User: The target is a YolD-like family protein.

Target sequence: MMDHQLDLSKVRDRGNKKWVAMMLPEHLKLIRSYSEEQTKVPRPILNEWDLEAIEETINIANKRKCDVTIKMWRDGEFILRGGIIQNVDLKNRTIEVDDPFGLHNYNLDLIVDVTVLE

Starting nanobody, numbered sequentially along the chain: QVKLEESGGGSVQAGGSLRLSCAASGHIKKIYDYGWFRQVPGKEREGVARIETPGGDTWYADSVRDRFTISQDNAKNTVYLQMNSLKLEDTAIYYCTLFVELPDRGGVVKWVWGQGTQVTVSS

The two are predicted to dock like this:
């Protein structure tokens, strides 16, 4: 079960930009908060059907040893990794993937999509 | 189509240094990994170094750890390999590779490989 989408009513200011003096302090705070929120993406909401589809894709790809793209969400960013699934460890909740640089373990709980490559 | 161009290879005496560069051109949406491999003729390719994005996590083969440094300039779609304290066994063809997302295939990424650049270390 994936977490619900983050509460978007919270908007944090991003301190990298300077605003012109003609703007009121309240406007500057609001503009900064809006800009900062636009640089991060919320955690995707995955329903039960989405999770089942991901699990089925992982199982099929593991059996067929075909290349996959694994999309994970971490700290407001999507991370894509690729390779051939070697093992699924449900006790440790990891997936072992072989890519050109060797074997890597990824956290199943971070996975939001899996695409089989042709 | 994505194209990788390696540069910076050549000949150097043992103990010397070289810096390899690899620039990607073409239609790229995002790069998730930069990496270097090397191959001695007649042997299999072996991984040398990898740097992940986001986060900048690095990996090095044990044989090059503490002598080689991988770095990237994401704005230029370029990866570098600083090779110090070079040894005879570092002689190989060095290939760059990138894990890239293409703009017309959202959510699909693939490894793209360069043509290779020769590094020769002599005594």
């Amino acid at each position: 079960m994936m977490d619900h989408q983050l509460d978007l009513s919270k908007v944090r200011d991003r301190g990298n930009k300077k605003w012109v003096a003609m703007m009121l302090p309240e406007h500057l705070k609001l503009i900064r908060s809006y800009s900062e929120e636009q640089t991060k993406v919320p955690r995707p909401i995955l329903n039960e059907w989405d999770l089942e589809a991901i699990e089925e894709t992982i199982n099929i790809a593991n059996k067929r040893k075909c290349d996959v793209t694994i999309k994970m969400w971490r700290d407001g960013e999507f991370i894509l990794r690729g390779g051939i699934i070697q093992n699924v460890d449900l006790k440790n909740r990891t997936i072992e993937v072989d890519d050109p640089f060797g074997l890597h373990n990824y956290n199943l709980d971070l996975i939001v999509d899996v695409t089989v490559l042709e | 189509q994505v194209k990788l161009e390696e540069s910076g290879g050549g000949s150097v005496q043992a103990g010397g240094s070289l810096r390899l560069s690899c620039a990607a051109s073409g239609h790229i949406k995002k790069i998730y990994d930069y990496g270097w491999f090397r191959q001695v003729p007649g042997k299999e390719r072996e991984g040398v170094a990898r740097i992940e994005t986001p986060g900048g996590d690095t990996w090095y083969a044990d044989s090059v750890r503490d002598r080689f440094t991988i770095s990237q300039d994401n704005a230029k779609n370029t990866v570098y390999l600083q090779m110090n304290s070079l040894k005879l066994e570092d002689t190989a063809i060095y290939y760059c590779t990138l894990f890239v997302e293409l703009p017309d295939r959202g959510g699909v990424v693939k490894w793209v490989w360069g043509q290779g650049t020769q590094v020769t270390v002599s005594s």

All structures and binding effects here are computed predictions, not experimental measurements.

If this first parent acquires G35→Q, G107→F and V109→L, which way does binding move?

Expert: Downward, the predictions say. In the parent, binder G35 grazes target F101, while binder G107 brushes target T69 and L80 and V109 rests against them. Every edit adds bulk, so crowding is plausible, but the variant has no reliable pose to confirm it.

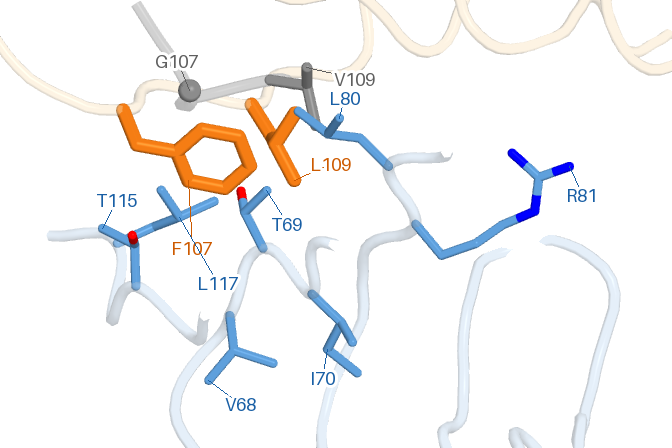
V109→L and G107→F on the parent's pose near target T69 and L80, with old side chains gray, new ones orange and target residues blue. In every panel, a dashed line is a polar contact in that particular model; the discussion ignores those that don't recur across predictions.

User: Say we put G35→E and F99→I into the binder. Gain, loss or no real change?

Expert: A predicted loss. The parent's F99, in CDR3, lies against target R81 and G82. The new contacts are uncertain, but branched isoleucine may fit poorly, or glutamate may bring an unwelcome charge beside the target's nonpolar F101.

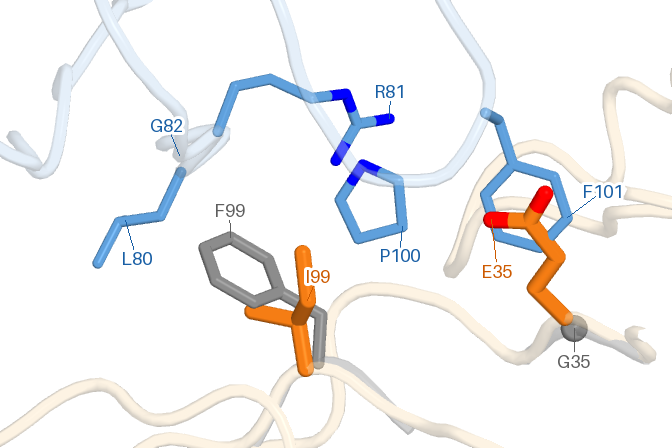
F99→I and G35→E on the parent's pose, near target R81, G82 and F101.

User: Claim: the E52→W, W111→S variant and the parent bind about equally. True or false?

Expert: False; the variant is predicted to bind worse. Binder E52 forms a salt bridge with target R81, and binder W111 covers target P100 and F101. No dependable pose emerges, though losing either the charge pair or the aromatic cover could account for the drop.

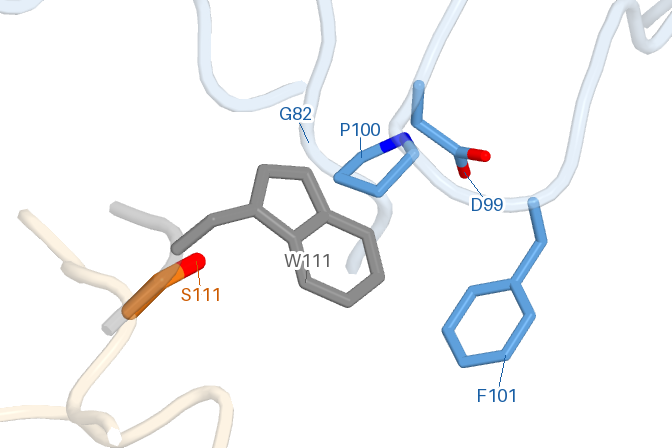
W111→S beside target P100 and F101.

User: What do G35→P, E101→I and W111→R do to binding?

Expert: They weaken predicted binding. Binder G35 and E101 only skim target F101 and L80, respectively. The variant cannot be placed reliably, but arginine seems a poor substitute for tryptophan against nonpolar target P100 and F101, and proline may distort the binder's backbone.

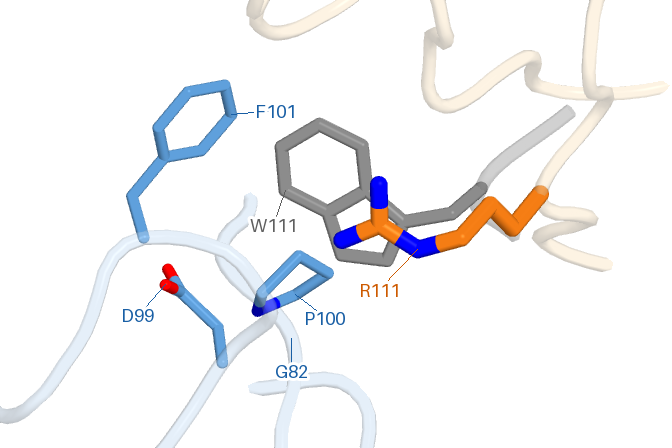
W111→R on the parent's pose, near target P100 and F101.

User: Tell me whether the Y32→E, D33→T, T97→P variant gains or loses affinity.

Expert: It loses predicted affinity. In the parent, Y32 lies on target I79 and L80, D33 pairs with target R81, and T97 meets target F101. The new arrangement is unresolved, but the edits plausibly put charge on a greasy patch, remove a salt bridge and strain the backbone.

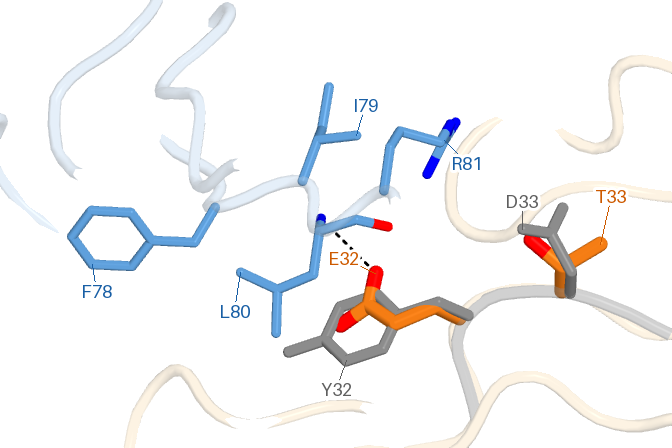
Y32→E and D33→T beside target I79, L80 and R81.

User: If the parent acquires K30→R and P54→S, which way does binding move?

Expert: Sharply upward, by prediction. Binder K30 only grazes target F78, whereas R30 hydrogen-bonds to that residue's backbone and forms a salt bridge with target E77. Arginine's broad charged tip may suit serving both. Binder S54 trades proline's packing against target E77 and I79 for a hydrogen bond to E77.

The pose shifts, and binder E52 loses its bridge to target R81. Neither edit can be credited alone, and both carry into the new parent.

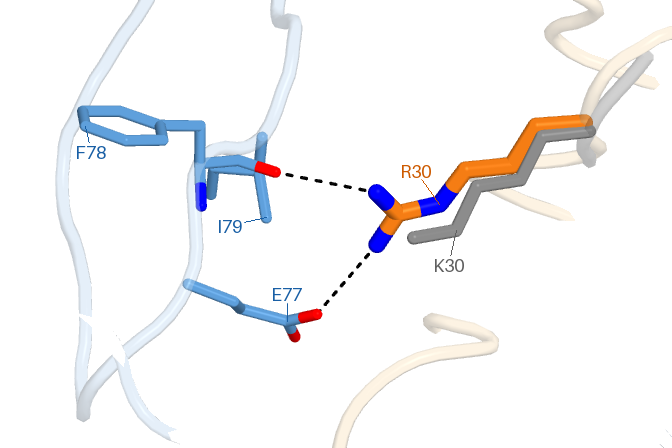
K30→R near target E77 and F78, with the old binder laid onto the new pose.

User: Say we introduce D33→W and R50→L. Gain, loss or no real change?

Expert: A large predicted loss. Binder R50 rests on target F101 but sits near the like-charged target R81. Leucine might ease that repulsion, yet tryptophan removes binder D33's salt bridge to R81 and adds bulk. Without a trustworthy pose, the cause stays uncertain.

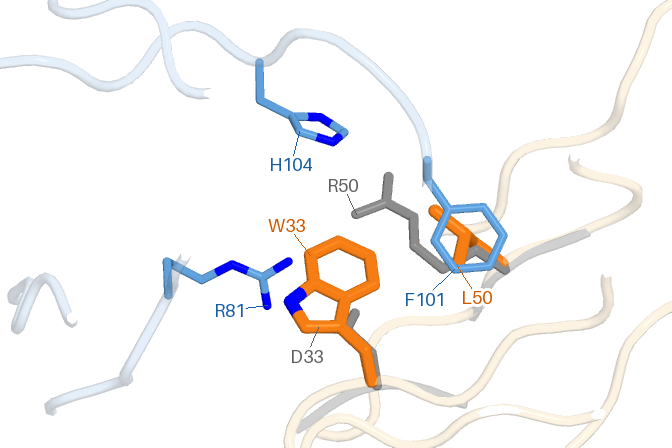
R50→L and D33→W on the parent's pose, near target R81, F101 and H104.

User: Claim: the F99→L, V108→Q variant and the parent bind about equally. True or false?

Expert: False; the variant is predicted to bind better, and becomes the parent. Binder L99 keeps phenylalanine's contact with target R81 but gives up G82. Binder Q108 reaches target L117, where valine had no lasting contact.

As the pose shifts, binder W111 gains a hydrogen bond to target G82's backbone and contact with target D99, and binder V109 meets target R81. Binder R30 loses its bond to target F78. The smaller leucine may make room for W111, though this trial does not isolate it.

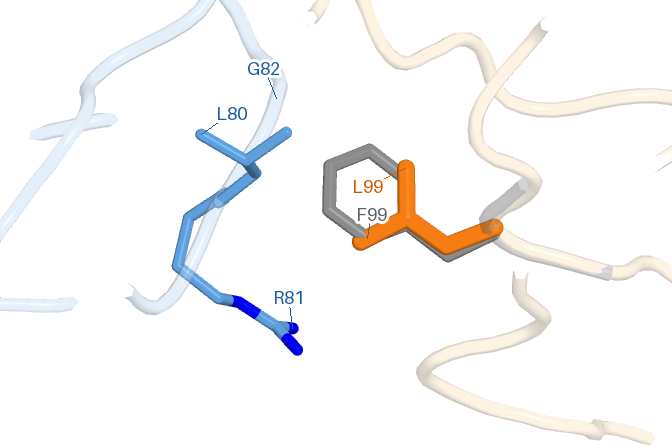
F99→L near target L80, R81 and G82, with the old binder laid onto the new pose.

User: What do S54→A, L99→V and V109→I do to binding?

Expert: They greatly weaken predicted binding. The parent's S54 brushes target E77, its L99 leans on target R81, and its V109 fits against target T69, L80 and R81. The variant's placement is unclear; valine may fall short at 99, or isoleucine may overfill 109.

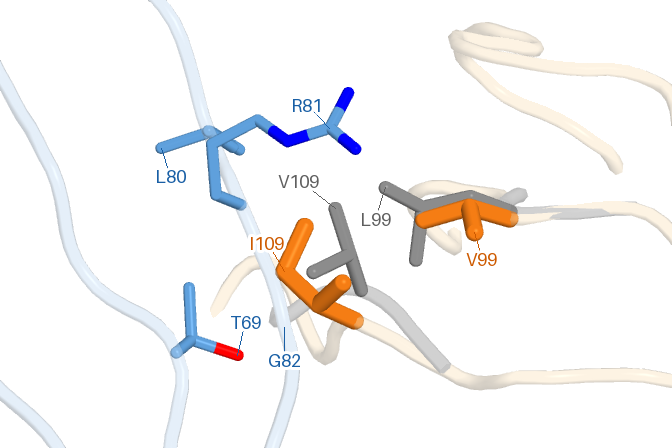
V109→I and L99→V on the parent's pose, near target T69, L80 and R81.

User: Tell me whether the Y32→K, G107→R, V109→I variant gains or loses affinity.

Expert: It loses a great deal of predicted affinity. The binder gives up the ring that covers target I79 and L80, and grows at two positions facing target T69 and L80. Lost packing, crowding and added positive charge near target R81 are all possible causes, with no reliable pose to separate them.

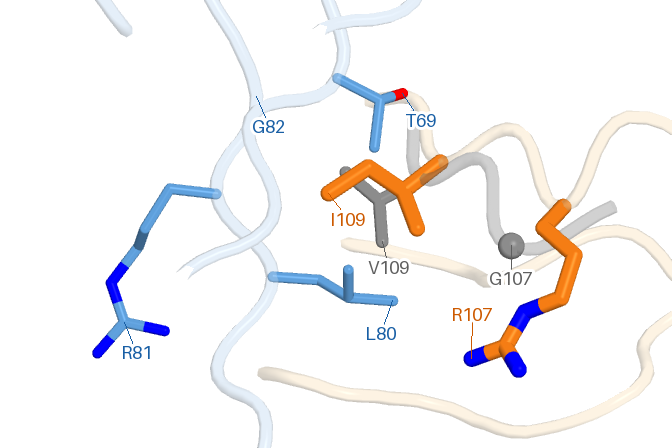
V109→I and G107→R beside target T69, L80 and R81.

User: If the parent acquires G55→D, V109→A and K110→R, which way does binding move?

Expert: Upward, in the predictions, and all three edits carry forward. Binder A109 keeps the backbone hydrogen bond to target T69 and contact with L80, while shedding valine's packing against T69 and R81. Binder R110 settles on target L117 and binder D55 grazes target R74, where neither predecessor held a contact.

Binder S54 now hydrogen-bonds to target R74, and binder R30 regains target F78's backbone. A smaller residue at 109 may help CDR3 settle, but the gain belongs to the set.

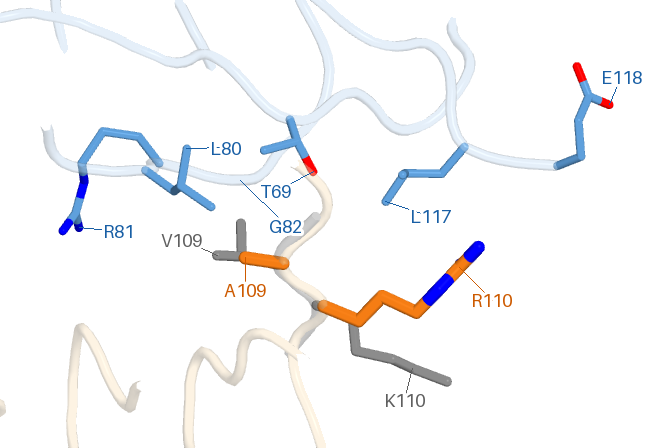
V109→A and K110→R beside target T69, L80 and L117.

User: Say we introduce G35→R and L99→G. Gain, loss or no real change?

Expert: A large computed loss. Glycine at binder 99 removes the side chain lying against target R81, while arginine at 35 probably needs more room than exists beside target F101. The variant has no dependable pose.

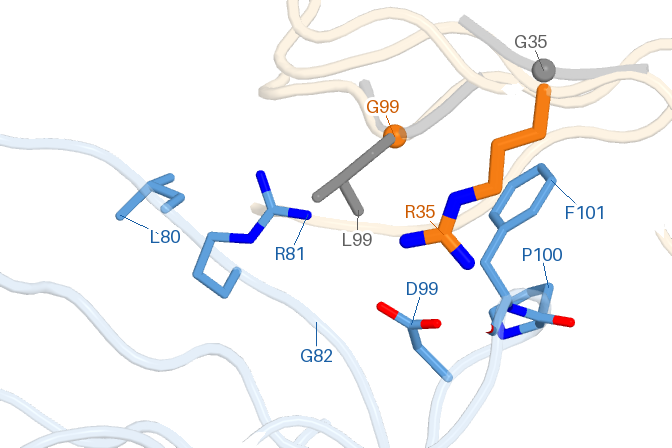
G35→R and L99→G on the parent's pose, near target R81 and F101.

User: Claim: the G35→Q, S54→N variant and the parent bind about equally. True or false?

Expert: False; the variant is expected to bind far worse. Its contacts are unresolved, but glutamine may crowd the spot where binder G35 skims target F101, and asparagine may fail to reproduce binder S54's hydrogen bond to target R74.

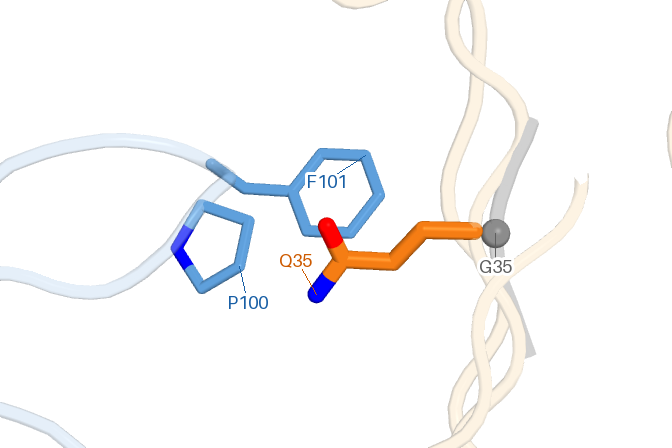
G35→Q on the parent's pose, near target P100 and F101.

User: What do W59→Y and W111→A do to binding?

Expert: They sharply weaken modelled binding. Both binder tryptophans touch target F101, and W111 also covers target D99 and P100 and bonds to G82's backbone. Alanine can replace neither that ring nor its hydrogen bond, and tyrosine offers less surface. The grip on this target loop probably loosens, though no clear pose shows it.

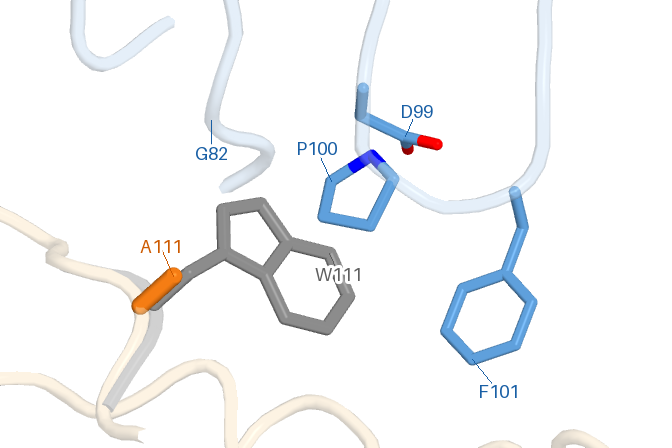
W111→A on the parent's pose, near target G82, D99, P100 and F101.

User: Tell me whether the L99→P, G107→A variant gains or loses affinity.

Expert: It loses predicted affinity heavily. Proline replaces the leucine against target R81 and may bend CDR3. Binder G107 skims target T69, L80 and T115, where even a methyl group might not fit. Both are inferences, since the variant cannot be placed with confidence.

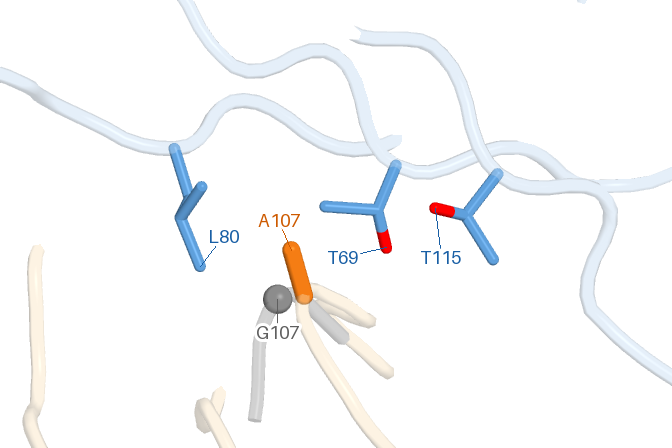
G107→A on the parent's pose, near target T69, L80 and T115.

User: If the parent acquires R30→H, Y32→H and S54→G, which way does binding move?

Expert: Downward, by prediction. Binder H30 loses arginine's links to target E77 and F78, binder H32 keeps target L80 but loses I79, and binder G54 drops the hydrogen bond to target R74. Histidine probably lacks the reach and charge for 30 and the nonpolar surface for 32.

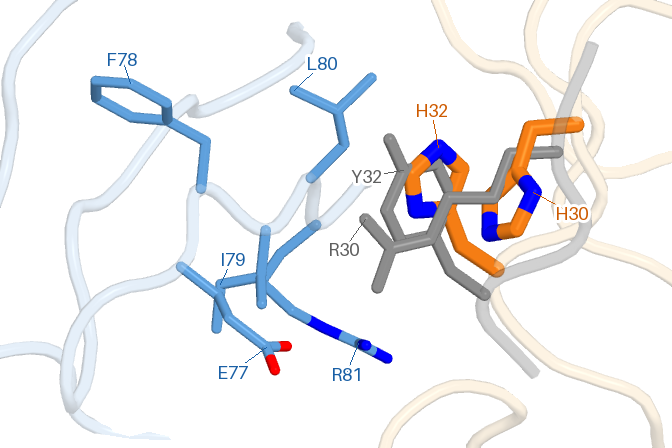
Y32→H and R30→H beside target E77, F78, I79 and L80.

User: Say we introduce Q108→R and R110→K. Gain, loss or no real change?

Expert: No real change is predicted, so the parent stays. Binder R108 retains glutamine's contact with target L117 but not T115, and binder K110 only brushes L117, where arginine rested against it. This edge of the interface seems tolerant of swaps among long polar side chains.

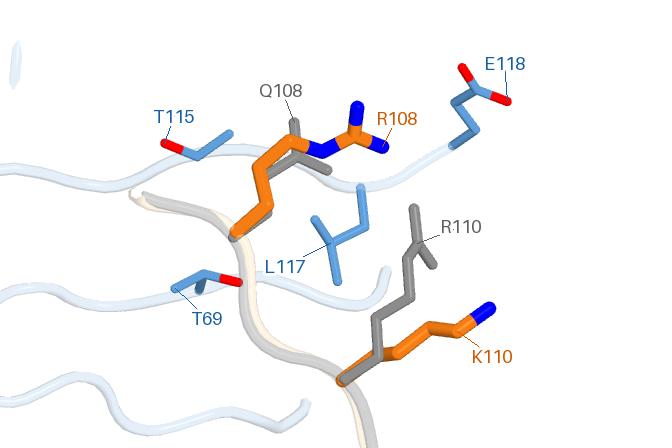
Q108→R and R110→K beside target T115, L117 and E118.

User: Claim: the R50→A, E52→V variant and the parent bind about equally. True or false?

Expert: False; the variant is predicted to bind worse. Binder A50 still touches target F101, but V52 loses the salt bridge that the parent's E52 makes with target R74. The pose shifts, parting binder R30 from target E77 and F78 and breaking binder S54's bond to R74. These polar contacts may depend on one another.

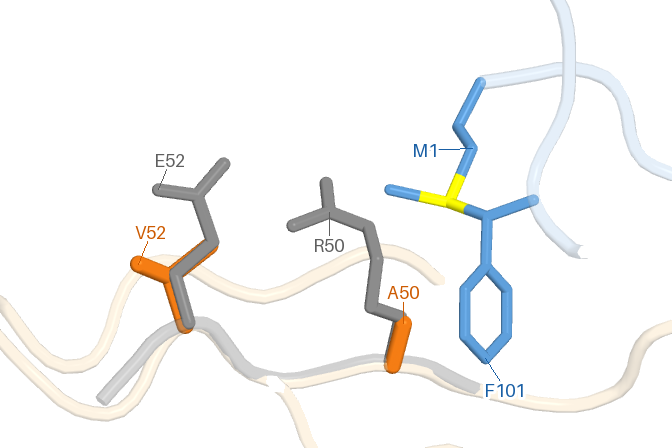
R50→A and E52→V with target M1 and F101, the old binder laid onto the new pose.

User: Which design is best overall, and what does this target want?

Expert: The best carries K30→R, P54→S, G55→D, F99→L, V108→Q, V109→A and K110→R, and is predicted to bind far better than the start, with a confidently modelled interface.

Final sequence: QVKLEESGGGSVQAGGSLRLSCAASGHIKRIYDYGWFRQVPGKEREGVARIETSDGDTWYADSVRDRFTISQDNAKNTVYLQMNSLKLEDTAIYYCTLLVELPDRGGQARWVWGQGTQVTVSS

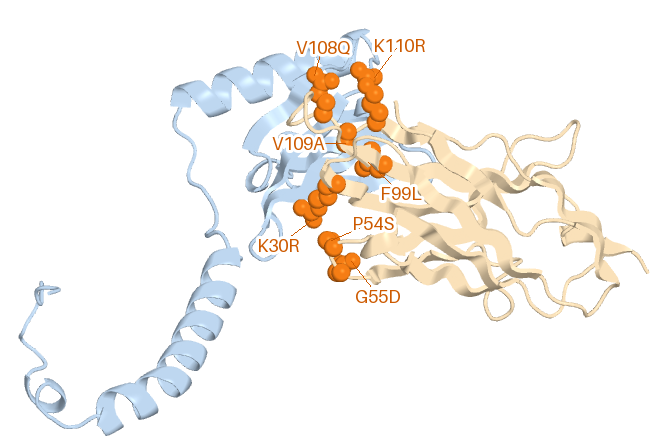
The final complex, target pale blue and binder pale orange, with side chains that differ from the start as orange spheres.

The predictions favor an aromatic cradle around target P100 and F101, built from binder F37, W59, W111 and W113, with W111 also bonding to target G82's backbone. Along the target strand from I79 to R81, they favor binder Y32 for nonpolar cover, D33 for a salt bridge and leucine at 99.

They also favor complementary polar groups: binder R30 for target E77 and F78, and binder E52 and S54 for target R74. Small A109 suits target T69 and L80, while long polar residues at binder 108 and 110 lie on target L117 with some latitude.

The predictions disfavor replacing binder G35 or G107, enlarging 109 beyond valine, losing Y32 or W111, and removing the acids at 33 and 52. Because every trial combines edits, each of these single-position preferences remains an inference.